The target is the AbiEi antitoxin C-terminal domain-containing protein from Propionibacteriaceae.

Target sequence: MSSSTFPDIPGQRGFATTQQLLKAGASVSHLQHLVRVGRRPLRTVYSRAPGPWSDADLLLAATLWAGPRSIVTGVHALHLHGFAQGHDAPPVATLLVPQTCRTRMRAAGYETLRTKRLPRAVMIQDVRAAPIERALADAMRLRQLTDHQLRGICLAALQNRRTTADRVTREIECGRPNADGGMVRAVLDYRRGAWSVPEAQLAAAVREHPTLPAMLLNPRLTTTDDKLIGKPDGFFPDAGVVVQVHSRQFHEGHDEVEGDRWASTVDRDLDYQTYGMVVVPVTPATIRDDLPRYVDRLSAVVRPRLGWQSGRVLVG

Starting minibinder sequence: MISYEDLSLDVVLDLAEVLRQFIKEGRYRPEDLNEEQREVLRIYDQIRDERGEEGLRELYRKIFGDW

Structure prediction before any mutation:
């Protein structure tokens, strides 16, 4: 394809709409050729390069399809924000559009939702995404996440200062009372002083580390036939590394419940390892007192394993 | 000139909508269209004549979703 007829538009990562291609002088035969060779991932949106495209690339294409004011929301926006819950049954991606949008649009795997309250977008990988609190509320209303998942994500976001209790409360109040039970519980947990979740502190340090790739938080790991392996605190899919934050509530006392919990932890760690994953533990005390050194050591485990592939472990 | 046998209906309908909007906005004049663009609009007009406005709207909905 001639590079002079496929524009390189900033922030579109090699995608262009039909309108943009025509303005750039693309011929009808050229557009038909792109369709035939699989360079149209979505009707009205073309790519300079062949697929496959990443999930974030496809969400970018969806925003071009839905229009310049469209905003990805719900669980797909939460995935862009780095929360991995809900991968096991990904729903249709929902894009918020202004109420003045005259036609609700639908395509395979994507739909628009008109709103009188179009939020200010957060730009992630060139995708316009809803703020975390709006994405959570929309995921709840669209039934994309359970109350447990909503509670965990919301609490982690509050503790990591990715949102505020006021913002979350405002989104709850824009919906029906009691419809957002997980989000309500998360605000209550946060206000009671349960805000220093070590997992959240670890996640922030990993995100800021110069050599570590993205770590998934609380992902669901399954076999190829959809049997649960586990839901670790952190997971590096590119390296097959599980991070487990272990409470130091230990066996110094003679607690039979604690003993059973330790045995379950050992069994779970063994399960991960039977699938070729490495388990790297950390304590809340280390997170509080020695986090930079721990994360450097974590990098030393993760980096040699980059390129890890498992035919038996799925995230989702 | 493109072959009609190779012409994808959804490309024709998409292009026709864009070309018609460009003419409406004054960005293009009808006499300034090239042969391929005129052919797209001719096919669009033929479809509209055969199916009527409501039939055309249903075709857009079928191909592009809620339109």
């Amino acid at each position: 394809m001639s590079s002079s007829t496929f524009p390189d538009i900033p922030g579109q990562r090699g995608f262009a709409t039909t309108q943009q291609l025509l303005k750039a002088g693309a011929s009808v035969s050229h557009l038909q050729h792109l369709v035939r060779v699989g360079r149209r991932p979505l009707r009205t949106v073309y790519s300079r390069a062949p697929g496959p495209w990443s999930d974030a690339d496809l969400l970018l294409a969806a925003t071009l399809w839905a229009g310049p004011r469209s905003i990805v929301t719900g669980v797909h926006a939460l995935h862009l924000h780095g929360f991995a819950q809900g991968h096991d049954a990904p729903p249709v991606a929902t894009l918020l559009v202004p109420q003045t949008c005259r036609t609700r649009m639908r395509a395979a795997g994507y739909e628009t939702l008109r709103t009188k309250r179009l939020p200010r977008a957060v730009m992630i990988q060139d995708v316009r995404a809803a703020p975390i609190e709006r994405a959570l509320a929309d995921a709840m209303r669209l039934r994309q996440l359970t109350d447990h998942q909503l509670r965990g994500i919301c609490l982690a976001a509050l503790q990591n200062r990715r949102t505020t209790a006021d913002r979350v409360t405002r989104e709850i109040e824009c919906g029906r009372p009691n419809a957002d039970g997980g989000m309500v519980r998360a605000v209550l947990d946060y206000r009671r002083g349960a805000w220093s979740v070590p997992e959240a502190q670890l996640a922030a340090a990993v995100r800021e580390h110069p050599t570590l790739p993205a770590m998934l938080l609380n992902p669901r790991l399954t076999t190829t036939d959809d049997k649960l392996i586990g839901k670790p605190d952190g997971f590096f899919p590119d390296a097959g590394v599980v991070v487990q934050v272990h409470s130091r509530q230990f066996h110094e006392g003679h607690d039979e419940v604690e003993g059973d919990r330790w045995a379950s932890t050992v069994d779970r760690d063994l399960d991960y390892q039977t699938y070729g994953m490495v388990v790297v533990p950390v304590t809340p005390a280390t997170i509080r007192d020695d986090l930079p050194r721990y994360v450097d050591r974590l990098s030393a485990v993760v980096r040699p394993r980059l390129g890890w592939q498992s035919g038996r472990v799925l995230v989702g | 000139m493109i072959s009609y046998e190779d012409l994808s209906l959804d490309v024709v309908l998409d292009l026709a909508e864009v070309l018609r909007q460009f003419i409406k906005e004054g960005r293009y004049r009808p006499e300034d269209l090239n042969e391929e663009q005129r052919e797209v609009l001719r096919i669009y007009d033929q479809i509209r004549d055969e199916r009527g406005e409501e039939g055309l709207r249903e075709l857009y909905r079928k191909i592009f979703g809620d339109w």

Nothing here comes from an assay: all structures and effects on binding are model predictions.

## Variant 1

On this prediction, mutating binder Asp10 to Val and Tyr28 to Gly would make binding weaker. In the template, initially the starting design, Asp10 forms a salt bridge with target Arg40, while Tyr28 only grazes target Leu22. The variant cannot be placed reliably. Valine cannot pair with arginine, and glycine may loosen its loop, but the two effects cannot be separated.

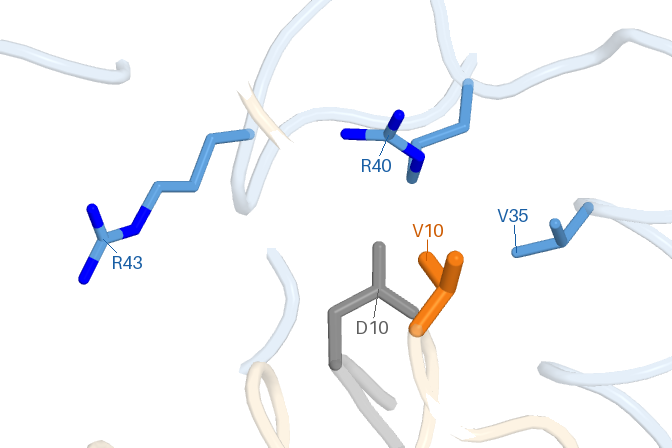
Binder Asp10 to Val near target Val35, Arg40 and Arg43, with the old side chain gray, the new one orange and target residues blue. Each close-up shows one of several predicted models, with close polar atoms joined by dashes; only those that persist from model to model count as bonds in the text.

## Variant 2

When binder Glu36 is mutated to Ser, contact with the target should weaken. From helix 2, Glu36 packs against target Val28 and hydrogen-bonds to its backbone and to target Ser29. The variant's position is uncertain; serine is probably too short to reach these partners.

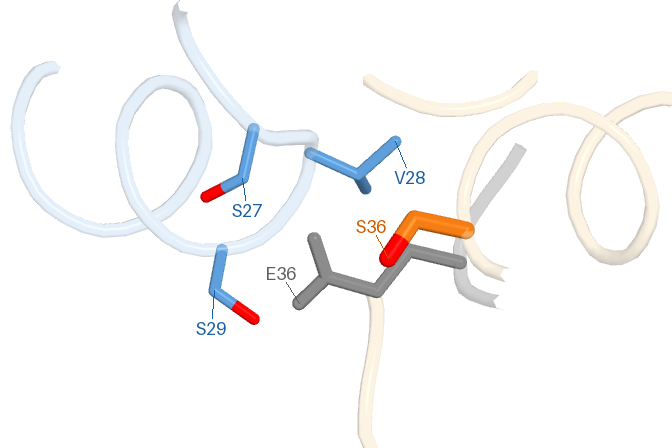
Binder Glu36 to Ser beside target Ser27, Val28 and Ser29.

## Variant 3

Mutating binder Glu36 to Phe greatly weakens predicted affinity. Again, no dependable complex emerges. A phenyl ring cannot make glutamate's hydrogen bonds and may crowd target Val28. Together with serine, this suggests a need for both reach and a polar tip.

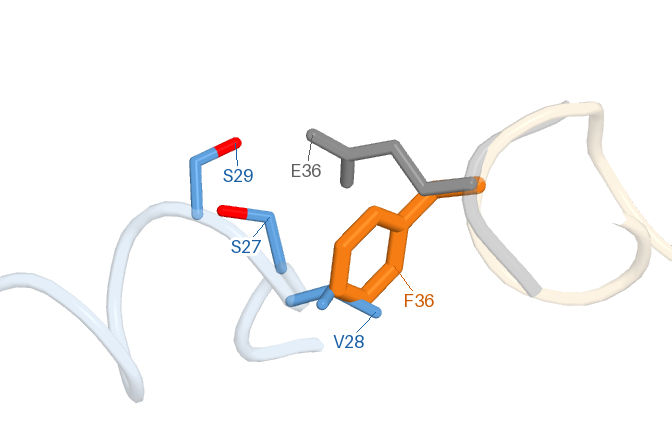
Binder Glu36 to Phe, laid onto the template's pose, beside target Ser27, Val28 and Ser29.

## Variant 4

The binder Val11 to Tyr variant is dropped, as it is predicted to bind far worse. Val11, in helix 1, rests against target Gln32. The variant has no well-defined placement, plausibly because a space suited to valine cannot hold an aromatic ring.

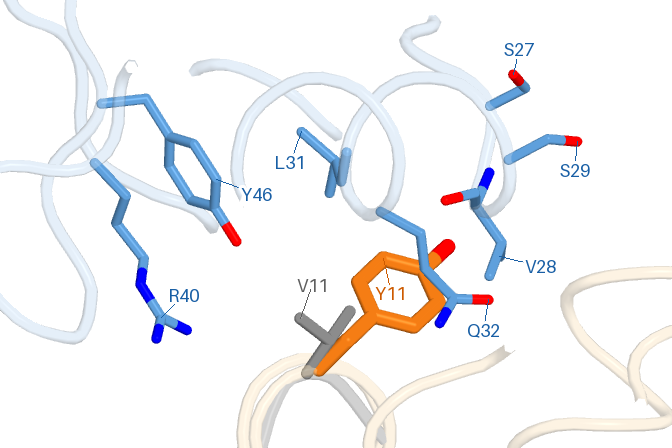
Binder Val11 to Tyr, laid onto the template's pose, near target Val28, Leu31, Gln32 and Tyr46.

## Variant 5

On this prediction, mutating binder Asp14 to Lys and Gln37 to Lys would make binding much weaker. Asp14, in helix 1, hydrogen-bonds to target Thr18 and packs against it and target Thr44; Gln37, in helix 2, just brushes target Val28. The variant's binding mode is unresolved. Asp14 has more to lose, although this pair alone cannot assign the cost.

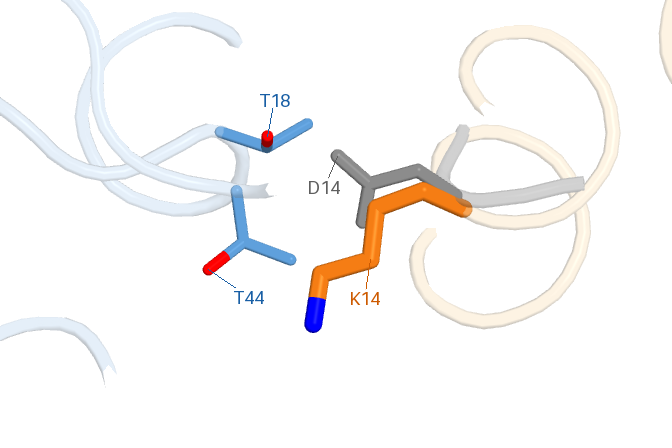
Binder Asp14 to Lys, laid onto the template's pose, beside target Thr18 and Thr44.

## Variant 6

When binder Val18 is mutated to Tyr, contact with the target should weaken. Val18 sits in helix 1 against target Thr18, Gln19 and Leu22. The new complex is uncertain, but tyrosine is probably too bulky to lie between the two helices. The starting design remains the template.

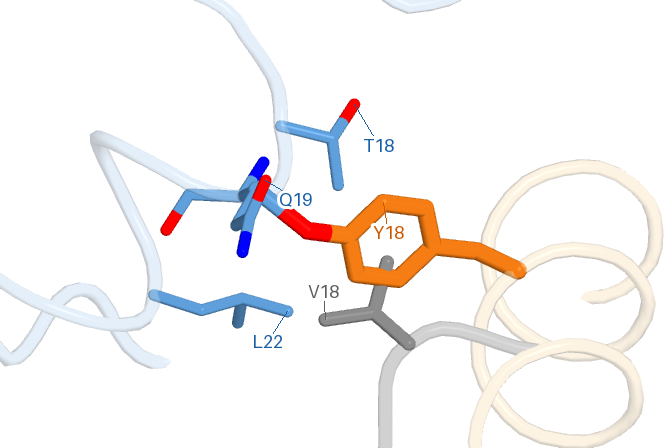
Binder Val18 to Tyr facing target Thr18, Gln19 and Leu22.

## Variant 7

Mutating binder Ser8 to Arg improves predicted affinity. In the loop before helix 1, serine hardly reaches target Gln32. Arg8 makes a backbone hydrogen bond to that residue and packs against it and target Val35. Binder Val11 also gains target Leu31, while binder Val40 leaves target Val28. The added packing from arginine's long stem may outweigh repulsion from nearby target Arg40. This variant becomes the template.

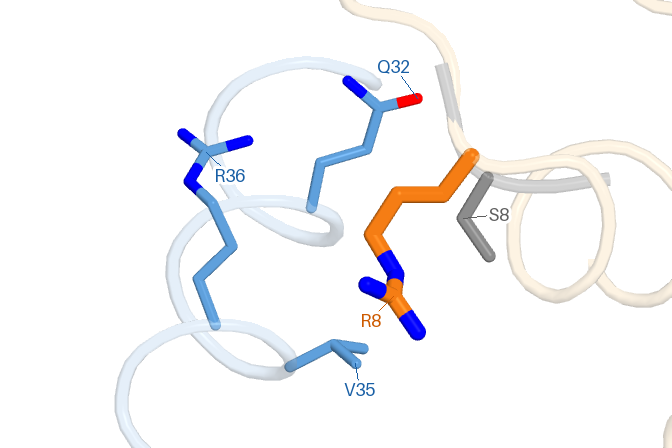
Binder Ser8 to Arg beside target Gln32, Val35 and Arg36.

## Variant 8

The binder Phe22 to Met variant is kept as the template, being predicted to bind better. In the preceding design, this helix 1 phenylalanine packs against target Gln19 and Leu22; methionine lies against target Gln19 and Lys23. Its flexible chain may fit these long polar residues better than a rigid ring does. Elsewhere, binder Ile2 and Val40 regain target contacts, and binder Arg8 moves away from target Val35 and Arg40, so the gain may not be purely local.

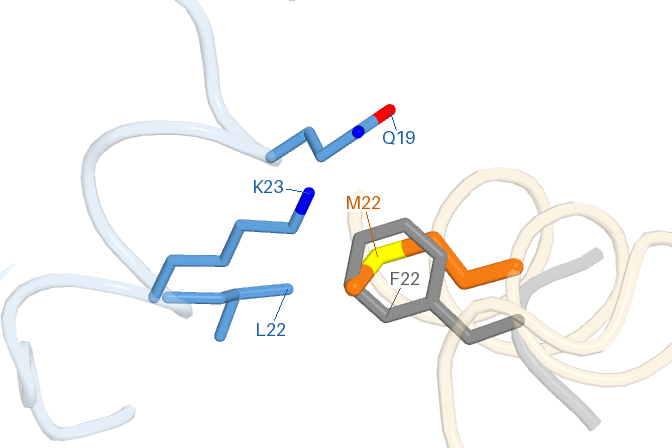
Binder Phe22 to Met beside target Gln19, Leu22 and Lys23.

## Variant 9

On this prediction, mutating binder Asp14 to Lys alone would make binding much weaker. Asp14 still hydrogen-bonds to target Thr18 and packs against target Thr44, whereas the variant cannot be positioned with confidence. Lysine removes a short hydrogen-bond acceptor and brings positive charge toward an arginine-rich surface. This mutation could therefore account for the result of variant 5.

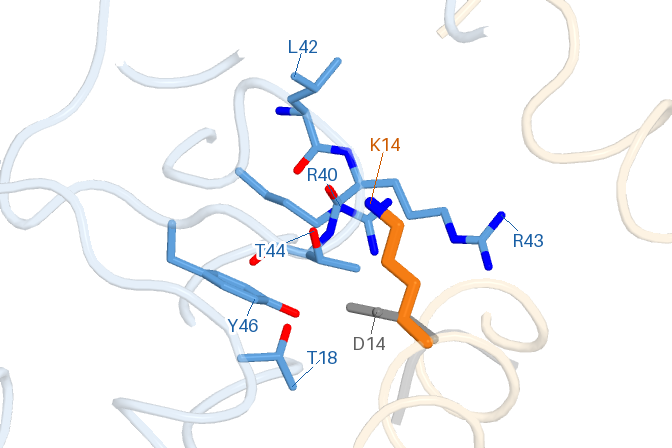
Binder Asp14 to Lys, laid onto the template's pose, near target Thr18, Arg40, Arg43, Thr44 and Tyr46.

## Variant 10

When binder Asp32 is mutated to Glu and Asp66 to Glu, contact with the target should strengthen. Loop position 32 has no consistent target partner before or after. At position 66, near the binder's C-terminus, both acids pack against target Arg43 and form a salt bridge with it, so the local contacts do not explain the gain. Binder Asp14 adds packing with target Arg43 and a hydrogen bond to target Tyr46, while binder Leu15 trades target Leu22 for Thr18. Neither mutation can be credited alone, and both enter the template.

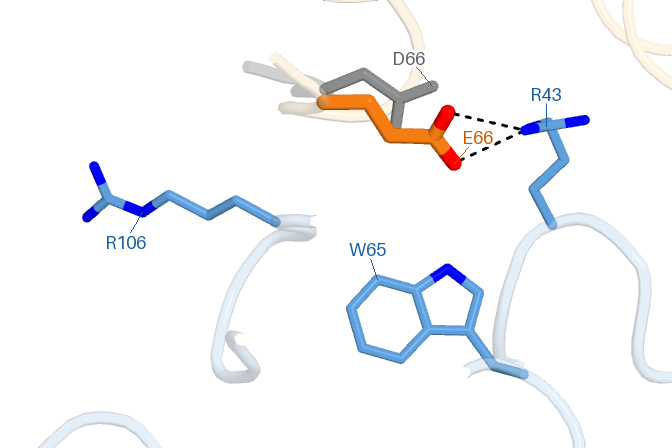
Binder Asp66 to Glu near target Arg43, Trp65 and Arg106.

## Variant 11

Mutating binder Arg8 to Ser and Val18 to Ala leaves predicted affinity about as it is. Ser8 keeps the backbone hydrogen bond and packing with target Gln32 but lacks arginine's contact with target Val35. Ala18 keeps target Thr18 and gives up Gln19, while binder Met22 gains target Leu22. The mutations may both be neutral or may cancel. The template is unchanged.

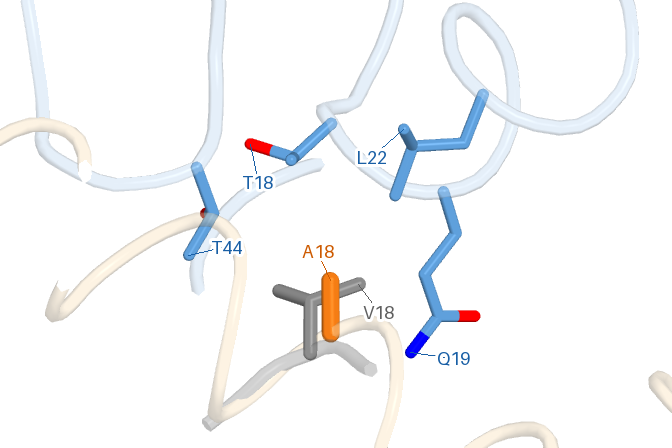
Binder Val18 to Ala near target Thr18, Gln19, Leu22 and Thr44.

## Variant 12

The variant with binder Arg8 to Lys and Phe64 to Glu is dropped, with much poorer binding predicted. Lys8 retains the backbone hydrogen bond to target Gln32 and packing with Val35, but no longer packs against Gln32. In helix 3, Phe64 lies against target Arg43; Glu64 instead touches target Arg106, without a salt bridge. Binder Trp67 moves onto target Arg40, Pro41 and Leu42, and binder Asp14 loses target Thr44 and Tyr46. Removing the ring may unsettle this end of the interface, although lysine could also contribute.

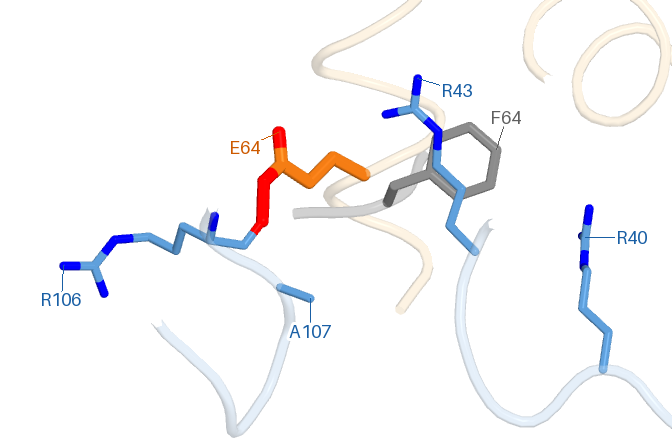
Binder Phe64 to Glu near target Arg40, Arg43, Arg106 and Ala107.

## Variant 13

On this prediction, mutating binder Arg8 to Tyr would make binding much weaker. Tyrosine still packs against target Gln32 but loses the backbone hydrogen bond to it and the contact with target Val35. Hydrogen bonds from binder Asp6 to target Gln32 and from binder Asp14 to target Tyr46 also disappear. The rigid ring may displace the loop, a cost that new contacts, including a salt bridge from binder Glu66 to target Arg106, apparently cannot repay.

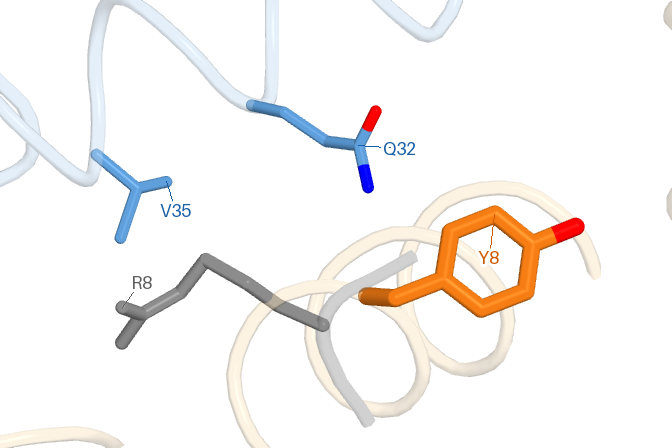
Binder Arg8 to Tyr beside target Gln32 and Val35.

## Variant 14

When binder Val18 is mutated to Ala alone, contact with the target should strengthen. Alanine retains target Thr18 and releases Gln19. Binder Leu15 and Met22 now both reach target Leu22, and binder Trp67 forms a backbone-to-backbone hydrogen bond with target Arg106. A few contacts lapse, including the hydrogen bond from binder Glu36 to target Ser29.

A smaller side chain may let helix 1 settle more favorably, consistent with the loss seen with tyrosine. The result also suggests that reverting Arg8 to Ser offset this benefit in variant 11. Ala18 joins the template.

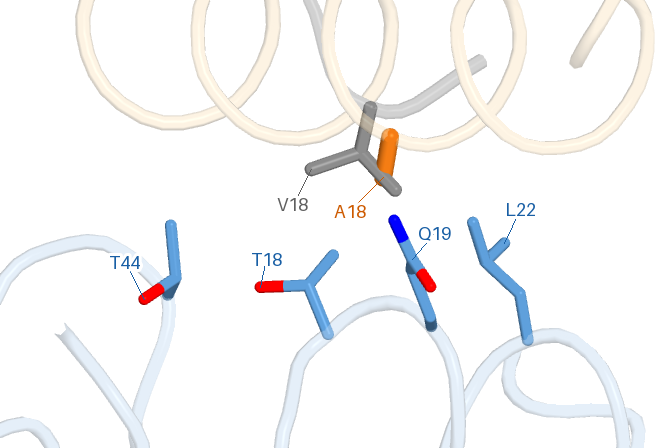
Binder Val18 to Ala, as a single mutation, near target Thr18, Gln19, Leu22 and Thr44.

## Variant 15

Mutating binder Glu66 to Phe weakens predicted affinity. In the template, Glu66 forms a salt bridge with target Arg43, hydrogen-bonds to target Trp65 and packs against target Arg43, Arg106 and Ala107. Phenylalanine keeps only the Arg106 contact, suggesting that bulk cannot replace an acid in this basic patch. The template stands.

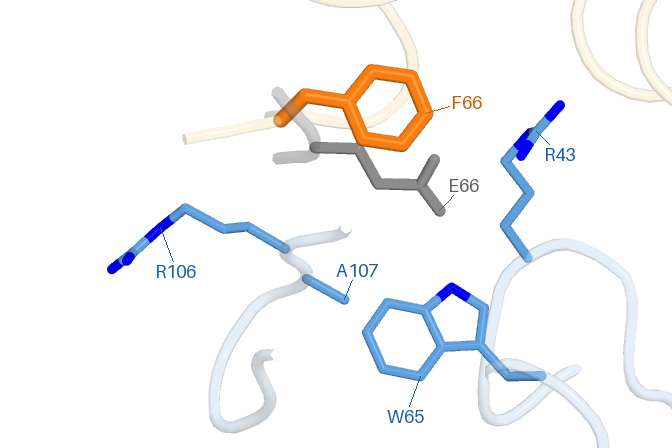
Binder Glu66 to Phe near target Arg43, Trp65, Arg106 and Ala107.

## Final design and target preferences

The best design is variant 14, which carries Ser8 to Arg, Val18 to Ala, Phe22 to Met, Asp32 to Glu and Asp66 to Glu. It is predicted to bind far better than the starting design, with a confidently modelled interface.

Final sequence: MISYEDLRLDVVLDLAEALRQMIKEGRYRPEELNEEQREVLRIYDQIRDERGEEGLRELYRKIFGEW

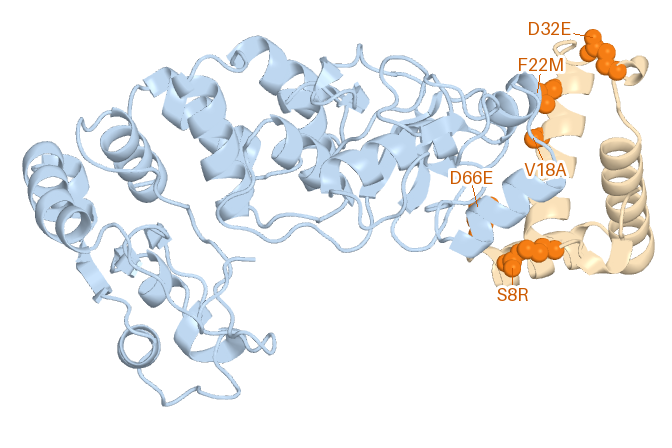
The final complex, with the target pale blue, the binder pale orange and side chains that differ from the start as orange spheres.

The predictions favor acidic binder residues facing the target's arginines and hydrogen-bond donors: Asp14 at target Thr18 and Tyr46, Glu36 at the backbone of target Val28, and Glu66 at target Arg43 and Trp65. Binder Asp10 pairs with target Arg40, and binder Phe64 packs against target Arg43, though each was changed only alongside another mutation. Binder Glu17 and Tyr60 also engage target Arg43 but were never varied.

Along helix 1, the predictions favor compact or flexible nonpolar side chains: binder Val11 against target Gln32, Ala18 against target Thr18, and Met22 across target Gln19, Leu22 and Lys23. Between them, the unvaried binder Leu15 covers target Leu22, Val28 and Leu31. In the preceding loop, arginine is preferred at binder position 8, whose backbone joins that of binder Asp6 in hydrogen-bonding to target Gln32.

The predictions disfavor tyrosine at binder positions 8, 11 and 18, phenylalanine at 36 and 66, a short serine at 36 and a positively charged lysine at 14.